Antibody Fv designs against a Bacillales zinc-ribbon domain-containing protein

The starting design is an antibody Fv that sits on its target, a zinc-ribbon domain-containing protein from Bacillales, mainly through its VL loops. All structures and effects on binding here are computed estimates, presumably reasonable but not measured.

Target: MTQTNDKLTCIKCGFEPEYESAEFCMNCGYELDSNYCTNDHCMSRNNGERIPLPSYACFCDGCGSESTYYLDGFISPSNVDRN

Starting design: VH: DVQLQESGPSLVKPSQTLSLTCSVTGDSVENGFWSWIRKFPGNRLEYMGYVNNDGIAFYNPSLKSRISITRDTSKNQYYLDLNSVTTEDTATYYCANLPMTYWGQGTLVTVSA VL: DIVLTQSPATLSVTPGNSVSLSCRASQSVSSFLHWYQQKSHESPRLLIKYVSKSESGIPSRFSGSGSGTDFTLSINSVETEDFGMYFCQQTMTVNSTFGGGTKLEIK

Computed backbone of the complex, before any changes:
């Protein structure tokens, strides 16, 4: 036990990559680790590079804009239970 | 409700500076990224650059030595200056926000002696 | 620069038939691929953003698919108002680029 949460599971088919440096899912061909903030302002402030987000993130924690995974329909916000 | 409108000369002589204005209504030019795009004869689109909400510009590297994009927040306008034009700069020029949901109508600029 | 190659350059279609337009990128643009329509004497109109997300007010017969480097705009049951130019655009980088366009014309 210890490190399974560090693997980049394919967002499209759920297949676990054999190694961390994999760029594409060997099962379905979908690009791995490709969740990004969609806000151009964030890209501009990040030296012209898109801001990567965790695969579970529906919104950017820096600006609140939708992520690419959310817009593509792979993930949805979970319910928030407040006592 | 956001509207953009280009204005400026329709004819510019070679070696001169092409200067265009985009007037923005329905939003403040301080609140967004504002771009210029041009369409050449033959339907080729070229992204020219933008000015961001801090007034800082990015320019297409192919134009970098000749282009300036600026804004005037008091007039709610932003501008394109393209220096040292040639006949190859003949195109329809558009202003647009980012992410390009709103476009101006476009203005044809002809560069001719 | 990221080059976007659109094919075919011209697509002739009888209204009521369905078509697919291709856009291929020289390197991955992830999901930062958008589709525009431009009719004669009009400004470009955003149809599809982020590969497959329809812009508000766009007819459901337009749809997009793809990822990475290979993208498709599909038009089911083409209508006469659909004729014109179609462009793809990448915004993966600050130096955004457009494809060369596909002309959709009546057969």
């Amino acid at each position: 036990m210890t490190q399974t949460n560090d693997k980049l599971t394919c967002i499209k088919c759920g297949f676990e990559p054999e190694y961390e440096s994999a760029e594409f899912c060997m099962n379905c061909g979908y690009e791995l680790d490709s969740n990004y903030c969609t806000n151009d302002h964030c890209m501009s402030r990040n030296n012209g590079e898109r801001i990567p987000l965790p695969s579970y993130a529906c919104f950017c924690d820096g600006c609140g804009s939708e992520s690419t995974y959310y817009l593509d329909g792979f993930i949805s916000p979970s319910n928030v239970d407040r006592n | 409700d956001v509207q953009l409108q280009e204005s400026g000369p329709s004819l510019v002589k070679p070696s001169q500076t092409l200067s265009l204005t985009c007037s923005v209504t329905g939003d403040s030019v301080e609140n967004g990224f504002w771009s210029w795009i041009r369409k050449f004869p033959g339907n080729r689109l070229e992204y020219m650059g933008y000015v961001n909400n801090d007034g800082i510009a990015f320019y297409n590297p192919s134009l970098k030595s000749r282009i300036s994009i600026t804004r005037d927040t008091s007039k709610n306008q932003y501008y394109l200056d393209l220096n040292s034009v040639t006949t190859e700069d003949t195109a329809t020029y558009y202003c647009a926000n980012l992410p390009m949901t709103y476009w101006g109508q476009g203005t044809l600029v002809t560069v001719s002696a | 620069d990221i080059v976007l190659t659109q094919s075919p350059a011209t697509l002739s279609v009888t209204p009521g038939n369905s078509v697919s337009l291709s856009c291929r990128a020289s390197q991955s643009v992830s999901s930062f691929l958008h589709w525009y329509q431009q009719k004669s004497h009009e400004s470009p109109r955003l149809l599809i953003k982020y590969v497959s997300k329809s812009e508000s007010g766009i007819p459901s017969r337009f749809s997009g698919s793809g990822s990475g480097t290979d993208f498709t705009l599909s038009i089911n049951s083409v209508e006469t108002e659909d004729f014109g130019m179609y462009f793809c655009q990448q915004t993966m980088t600050v130096n955004s680029t457009f494809g060369g366009g596909t002309k959709l014309e009546i057969k």

Numbering is sequential along each chain, not by an antibody scheme. Binder residues are marked VH or VL.

VL Phe32 lies against target Tyr36, Thr38, Arg50 and Thr68. Around it, VL Ser28, Ser31, Tyr50 and Thr91 hydrogen-bond to target Glu31, Asp72, Thr38 and Arg50, respectively. VH Phe33 rests on the target helix carrying Asp40, His41 and Ser44. Each candidate is made from and compared with the reference, the best design so far.

1. VL Ser30Glu + VL Met92Leu is predicted to render the binder far less potent than the reference. Both original residues touch target Tyr36, and the methionine also reaches target Arg50. The candidate cannot be placed reliably, and neither change can be blamed alone.

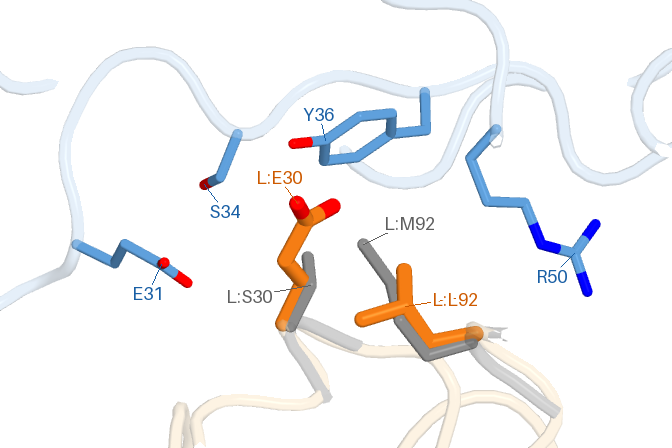
VL Ser30Glu + VL Met92Leu overlaid on the reference pose, with old side chains gray, new ones orange, and target Glu31, Ser34, Tyr36 and Arg50 blue. Throughout, dashed lines are the polar contacts of just the one model drawn; a bond that most other predictions lack is treated as absent in the text.

2. The VL Thr91Gly candidate is expected to bind about as tightly as the reference and is not kept. The side-chain hydrogen bond to target Arg50 goes while the backbone one stays, so the hydroxyl appears dispensable.

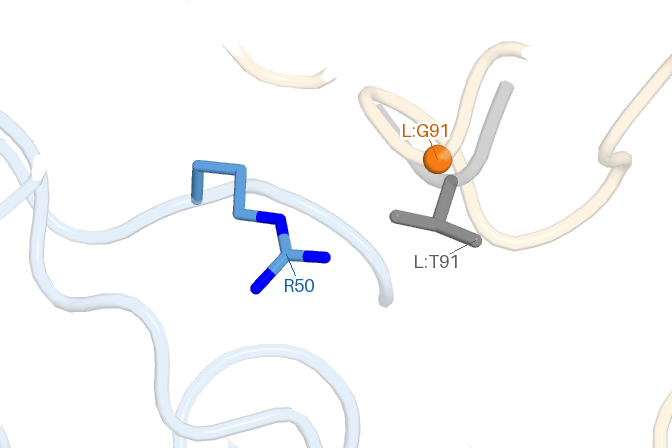
VL Thr91Gly beside target Arg50.

3. Modelling VL Ser28Ala + VL Ser52Thr suggests essentially unchanged binding, and the reference stands. Alanine touches target Glu31 without serine's hydrogen bond, and a new bond from the VL Ser30 backbone to that glutamate may compensate. VL position 52 only grazes target Asp72 either way.

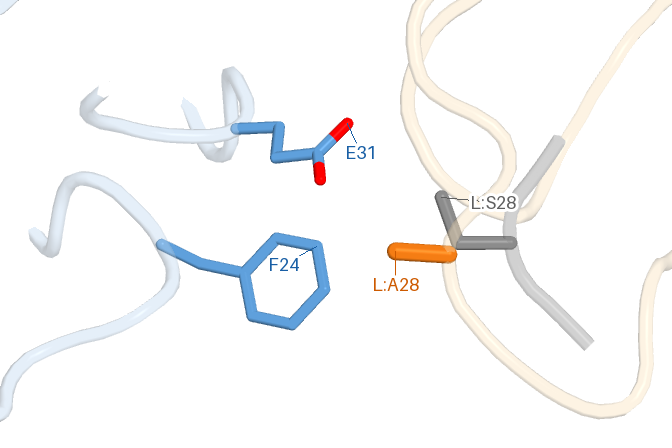
VL Ser28Ala with target Phe24 and Glu31.

4. With VL Ser31Tyr + VL Phe32Asn, the binder is predicted to underperform the reference by a wide margin. The changes remove the serine bonded to target Asp72 and the ring lying among target Tyr36, Thr38, Arg50 and Thr68. No dependable pose emerges; lost packing or added bulk could be responsible.

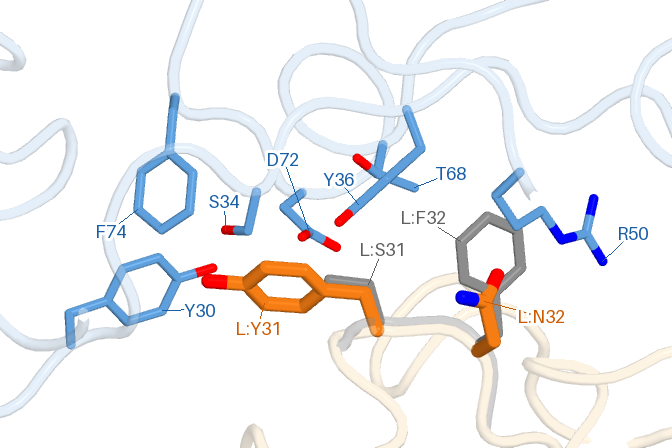
VL Ser31Tyr + VL Phe32Asn overlaid on the reference pose, with target Tyr30, Ser34, Tyr36, Arg50, Thr68, Asp72 and Phe74.

5. VL Phe32Leu is expected to make the binder less potent than the reference. Its placement becomes uncertain even though leucine is also hydrophobic, which suggests that the patch around target Tyr36 and Arg50 prefers a broad, flat ring.

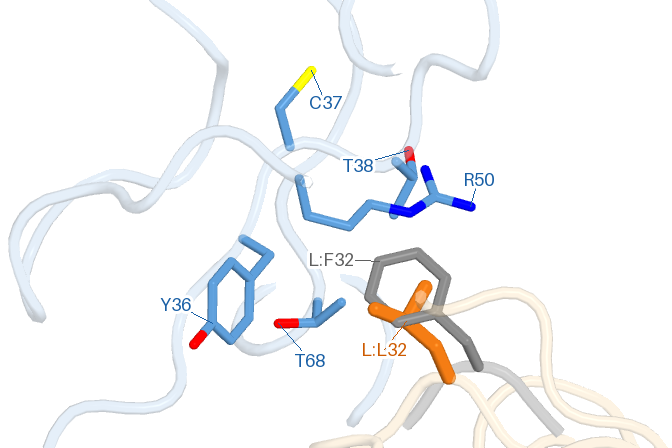
VL Phe32Leu among target Tyr36, Cys37, Thr38, Arg50 and Thr68.

6. The VH Asp54Gly candidate is predicted to bind far less tightly than the reference. The aspartate only brushes target His41, and the candidate has no reliable pose, so contacts do not explain the drop. Glycine may loosen CDR-H2 or remove a useful charge.

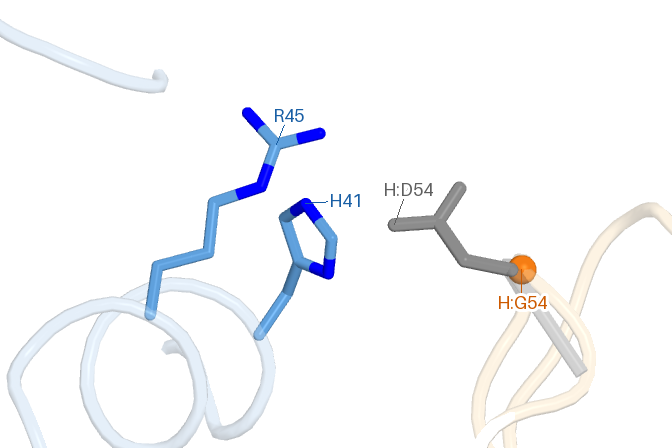
VH Asp54Gly overlaid on the reference pose, near target His41 and Arg45.

7. Modelling VL Ser31Lys suggests better binding, and this candidate becomes the reference. Lysine keeps the contact with target Thr68 and replaces a hydrogen bond to target Asp72 with a salt bridge, a plausible source of the gain. VL Ser30 and VL Lys53 gain hydrogen bonds to target Asp33 and the target Leu71 backbone, respectively. Meanwhile VL Ser28 loses its bond to target Glu31, and VL Ser67 leaves target Tyr30.

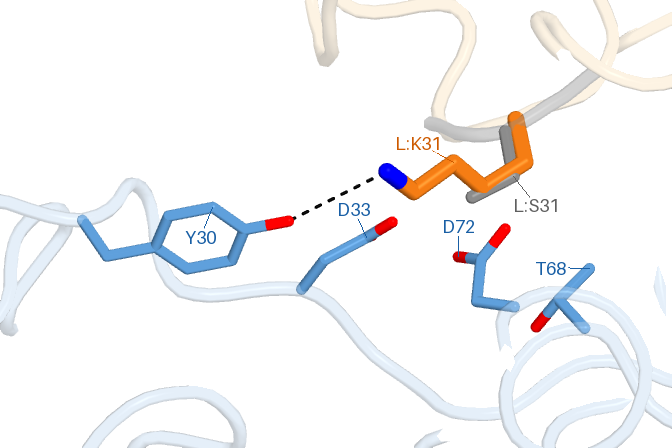
VL Ser31Lys with target Tyr30, Asp33, Thr68 and Asp72.

8. With VL Tyr50Phe, the binder is predicted to perform like the reference, which stays. The ring still lies against target Thr38 and Leu71 but no longer bonds to the Thr38 backbone. The hydroxyl seems to matter little, though a new bond from the VL Gly68 backbone to target Glu31 may offset its loss.

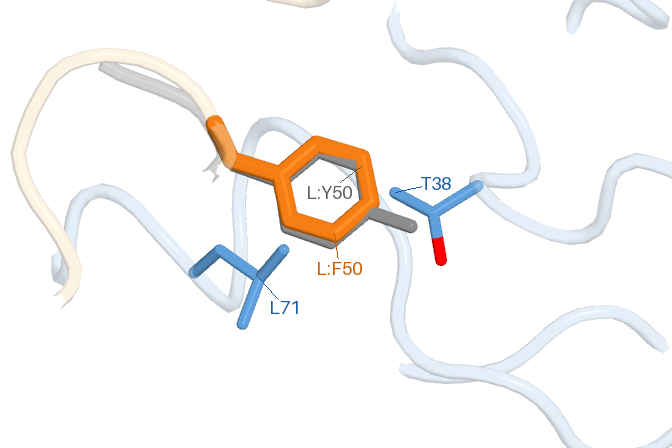
VL Tyr50Phe beside target Thr38 and Leu71.

9. VH Pro99Asp + VL Ser28Arg is predicted to render the binder more potent, and both changes enter the reference. Neither old residue holds a steady contact. Arginine forms salt bridges with target Glu31 and Asp33 and bonds to the target Leu32 backbone, whereas the new aspartate sits near the like charge of target Asp40. VH Phe58 also replaces VH Phe33 against target Ser44. Charge pairing with the acidic loop is the likelier benefit, but neither change is tested alone.

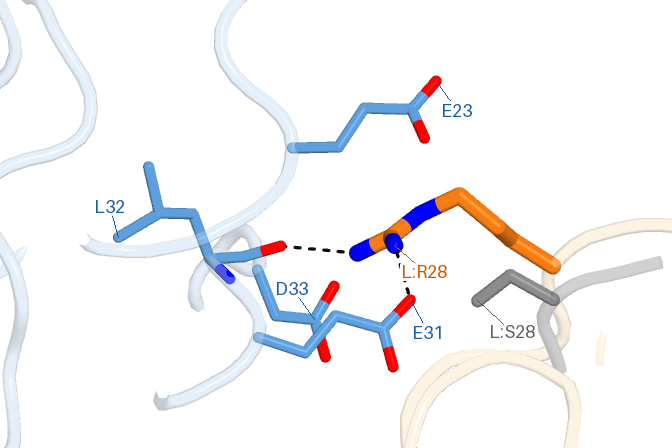
VL Ser28Arg with target Glu23, Glu31, Leu32 and Asp33.

10. The VH Tyr50Phe + VL Lys53Arg candidate is expected to bind less tightly than the reference. Phenylalanine touches target Ser44 but cannot keep tyrosine's hydrogen bond to it. Arginine hardly reaches target Leu71, where lysine both packs and bonds to the backbone. VL Arg28 also loses its salt bridge to target Asp33, and any of these losses could contribute.

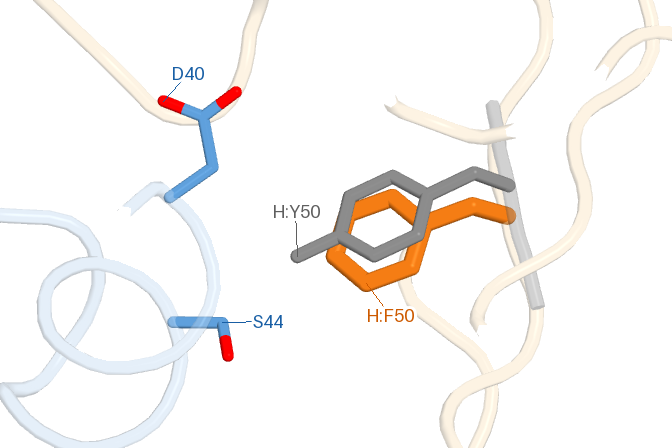
VH Tyr50Phe near target Asp40 and Ser44.

11. Modelling VL Val51Ile + VL Val94His suggests better binding, and both changes carry forward. VL position 51 has no lasting target contact before or after. Histidine keeps valine's contact with target Gly48 and adds a hydrogen bond between their backbones. VH Phe33 and VH Tyr50 settle against target Ser44 in place of VH Phe58, while VL Arg28 reaches target Glu23 and loses its bridge to target Asp33. The pair may help by subtly reseating the Fv.

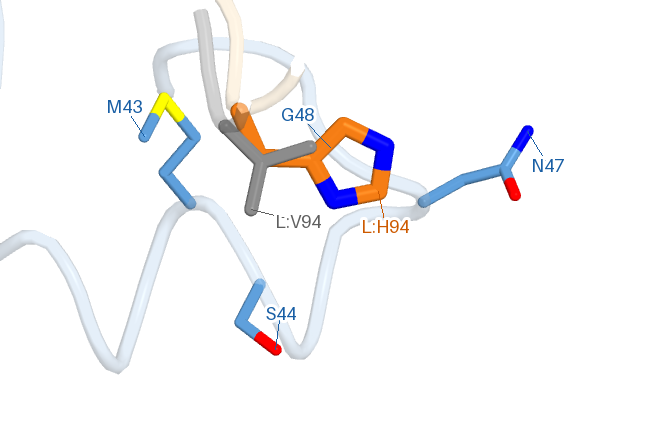
VL Val94His with target Met43, Ser44, Asn47 and Gly48.

12. With VL Phe32His + VL Thr91Asp, the binder is predicted to fall far below the reference. Both original residues engage target Arg50, and the candidate finds no trustworthy pose. Aspartate could in principle pair with that arginine, but a new charge beside a smaller, more polar ring may be costly to bury.

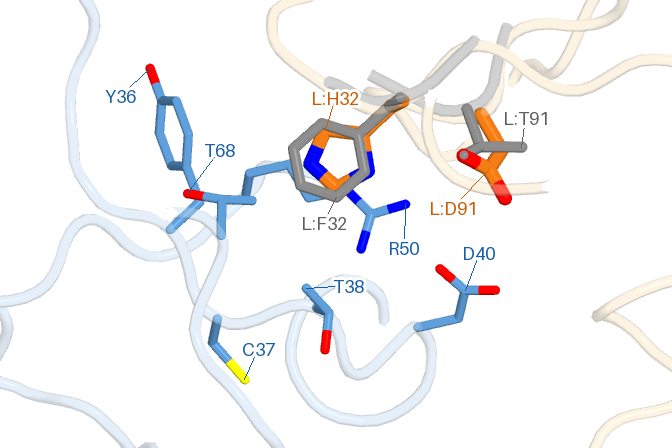
VL Phe32His + VL Thr91Asp overlaid on the reference pose, with target Tyr36, Cys37, Thr38, Asp40, Arg50 and Thr68.

13. VL Thr91Gly is expected to leave the binder about as potent as the current reference and is not adopted. As in candidate 2, only the backbone bond to target Arg50 survives, and it again appears sufficient. VH Leu98 picks up a contact with target His41.

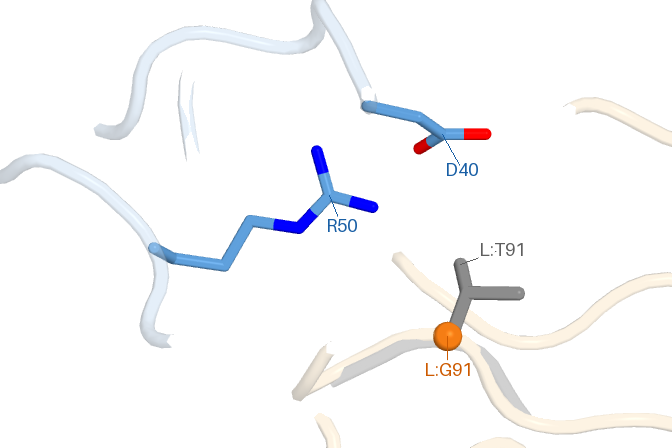
VL Thr91Gly with target Asp40 and Arg50.

14. The VH Asn52Pro + VL Phe32Gly candidate is predicted to bind far less tightly than the reference. Glycine gives up the ring's packing and only skims target Arg50. Proline sits more closely on target Ser44 than asparagine does, and VH Phe58 meets target Ser44, Asn47 and Gly48, but VH Phe33 and VH Tyr50 leave that serine. Losing the ring probably hurts, as in candidate 5, though proline may share the blame.

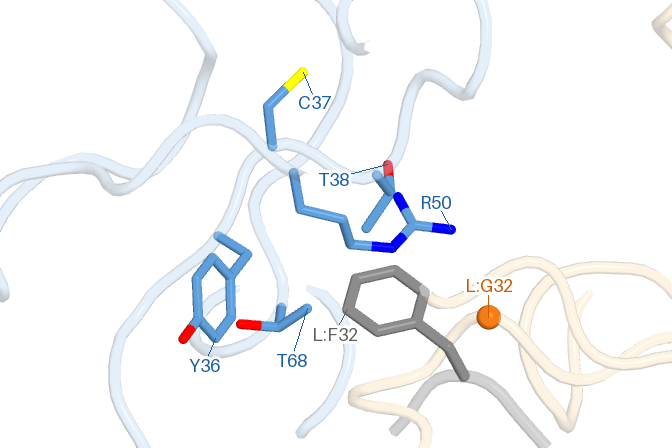
VL Phe32Gly among target Tyr36, Cys37, Thr38, Arg50 and Thr68.

15. Modelling VH Asn53Tyr + VL His94Thr suggests poorer binding than the reference. Tyrosine preserves asparagine's hydrogen bond to target Arg45. Threonine touches target Met43 and Gly48 but lacks the backbone bond to the latter. That loss is a plausible cause, although tyrosine's bulk cannot be excluded.

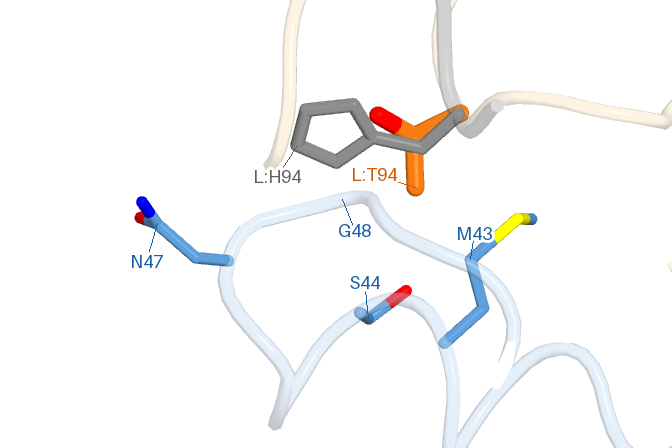
VL His94Thr with target Met43, Ser44, Asn47 and Gly48.

16. With VH Gly32Asp, the binder is predicted to match the reference, which is retained. Aspartate bonds to target His41 where glycine makes no steady contact, and VH Leu98 also meets that histidine. However, VH Tyr50 loses its bond and packing with target Ser44, so gains and losses may cancel.

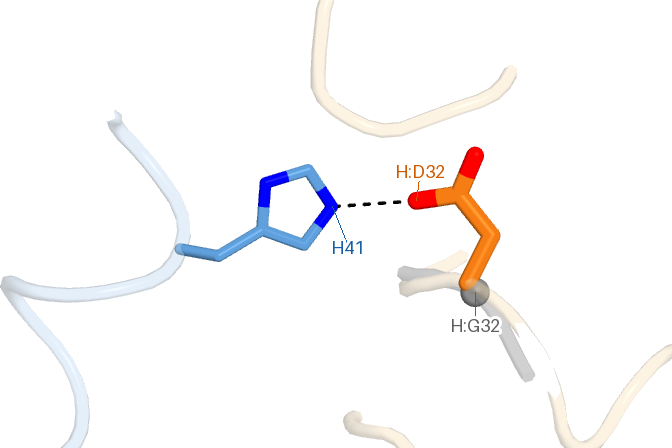
VH Gly32Asp beside target His41.

17. VH Leu98Phe + VL Arg28Leu is predicted to render the binder far less potent than the reference. Phenylalanine extends the contact with target Asp40 to His41 and Ser44. The new VL leucine still touches target Glu31 but forfeits the salt bridge, along with the target Glu23 contact and Leu32 backbone bond. Extra packing on the helix apparently cannot replace these.

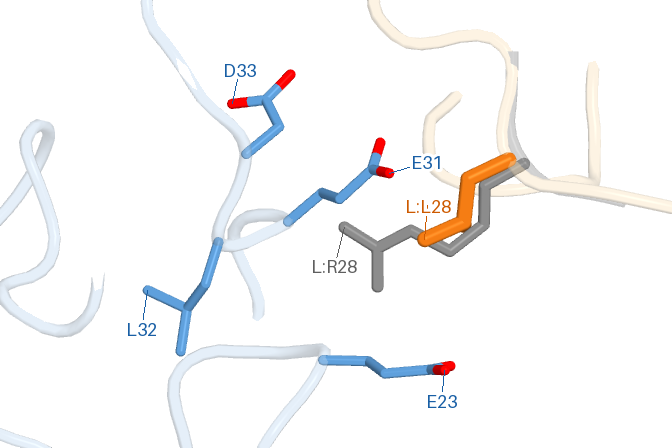
VL Arg28Leu with target Glu23, Glu31, Leu32 and Asp33.

18. The VH Tyr50Asp + VL Arg28Leu candidate is expected to bind far less tightly than the reference. Aspartate loses tyrosine's hold on target Ser44, and leucine touches target Glu23 and Glu31 without arginine's polar bonds. VL His94 gains contact with target Ser44 but loses its backbone bond to target Gly48. Two large drops sharing VL Arg28Leu implicate that change without isolating it.

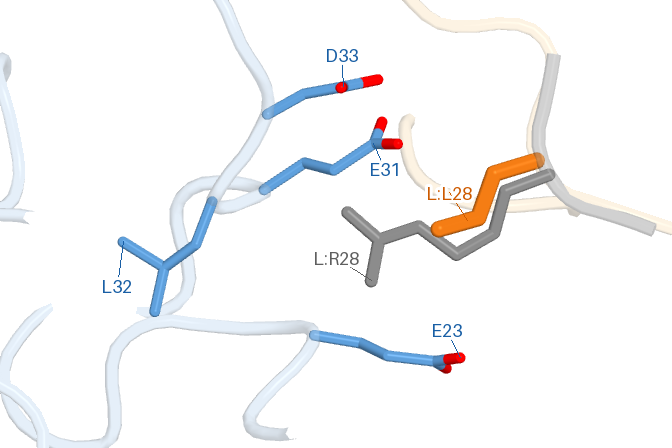
VL Arg28Leu beside target Glu23, Glu31, Leu32 and Asp33.

The best design is candidate 11, which carries VH Pro99Asp + VL Ser28Arg + VL Ser31Lys + VL Val51Ile + VL Val94His. It is predicted to bind far better than the starting design, with moderate confidence in the modelled interface.

Final design: VH: DVQLQESGPSLVKPSQTLSLTCSVTGDSVENGFWSWIRKFPGNRLEYMGYVNNDGIAFYNPSLKSRISITRDTSKNQYYLDLNSVTTEDTATYYCANLDMTYWGQGTLVTVSA VL: DIVLTQSPATLSVTPGNSVSLSCRASQRVSKFLHWYQQKSHESPRLLIKYISKSESGIPSRFSGSGSGTDFTLSINSVETEDFGMYFCQQTMTHNSTFGGGTKLEIK

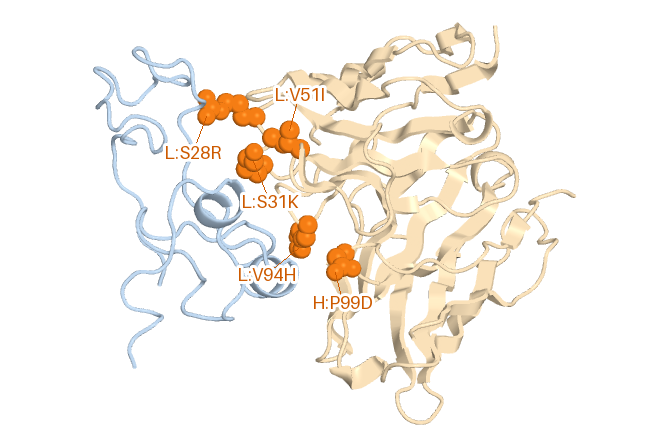
The whole final complex, with the target pale blue, the binder pale orange, and side chains that differ from the start as orange spheres.

For this target, the predictions favor an aromatic centre flanked by positive charge in CDR-L1. Phenylalanine at VL 32 covers target Tyr36, Thr38, Arg50 and Thr68, lysine at VL 31 pairs with target Asp72, and arginine at VL 28 meets the acidic loop around target Glu31. Of the adopted changes, only the lysine is shown to help alone.

With less certainty, they favor histidine at VL 94 with its backbone bond to target Gly48, tyrosine at VH 50 on target Ser44, and lysine at VL 53 against target Leu71. They also favor keeping VH Asp54, which forms a salt bridge with target Arg45 in the final model. The hydroxyls of VL Thr91 and VL Tyr50 appear optional. The predictions argue against smaller or more polar residues at VL 32, glycine at VH 54, and probably trading the charge at VL 28 for hydrophobic contact.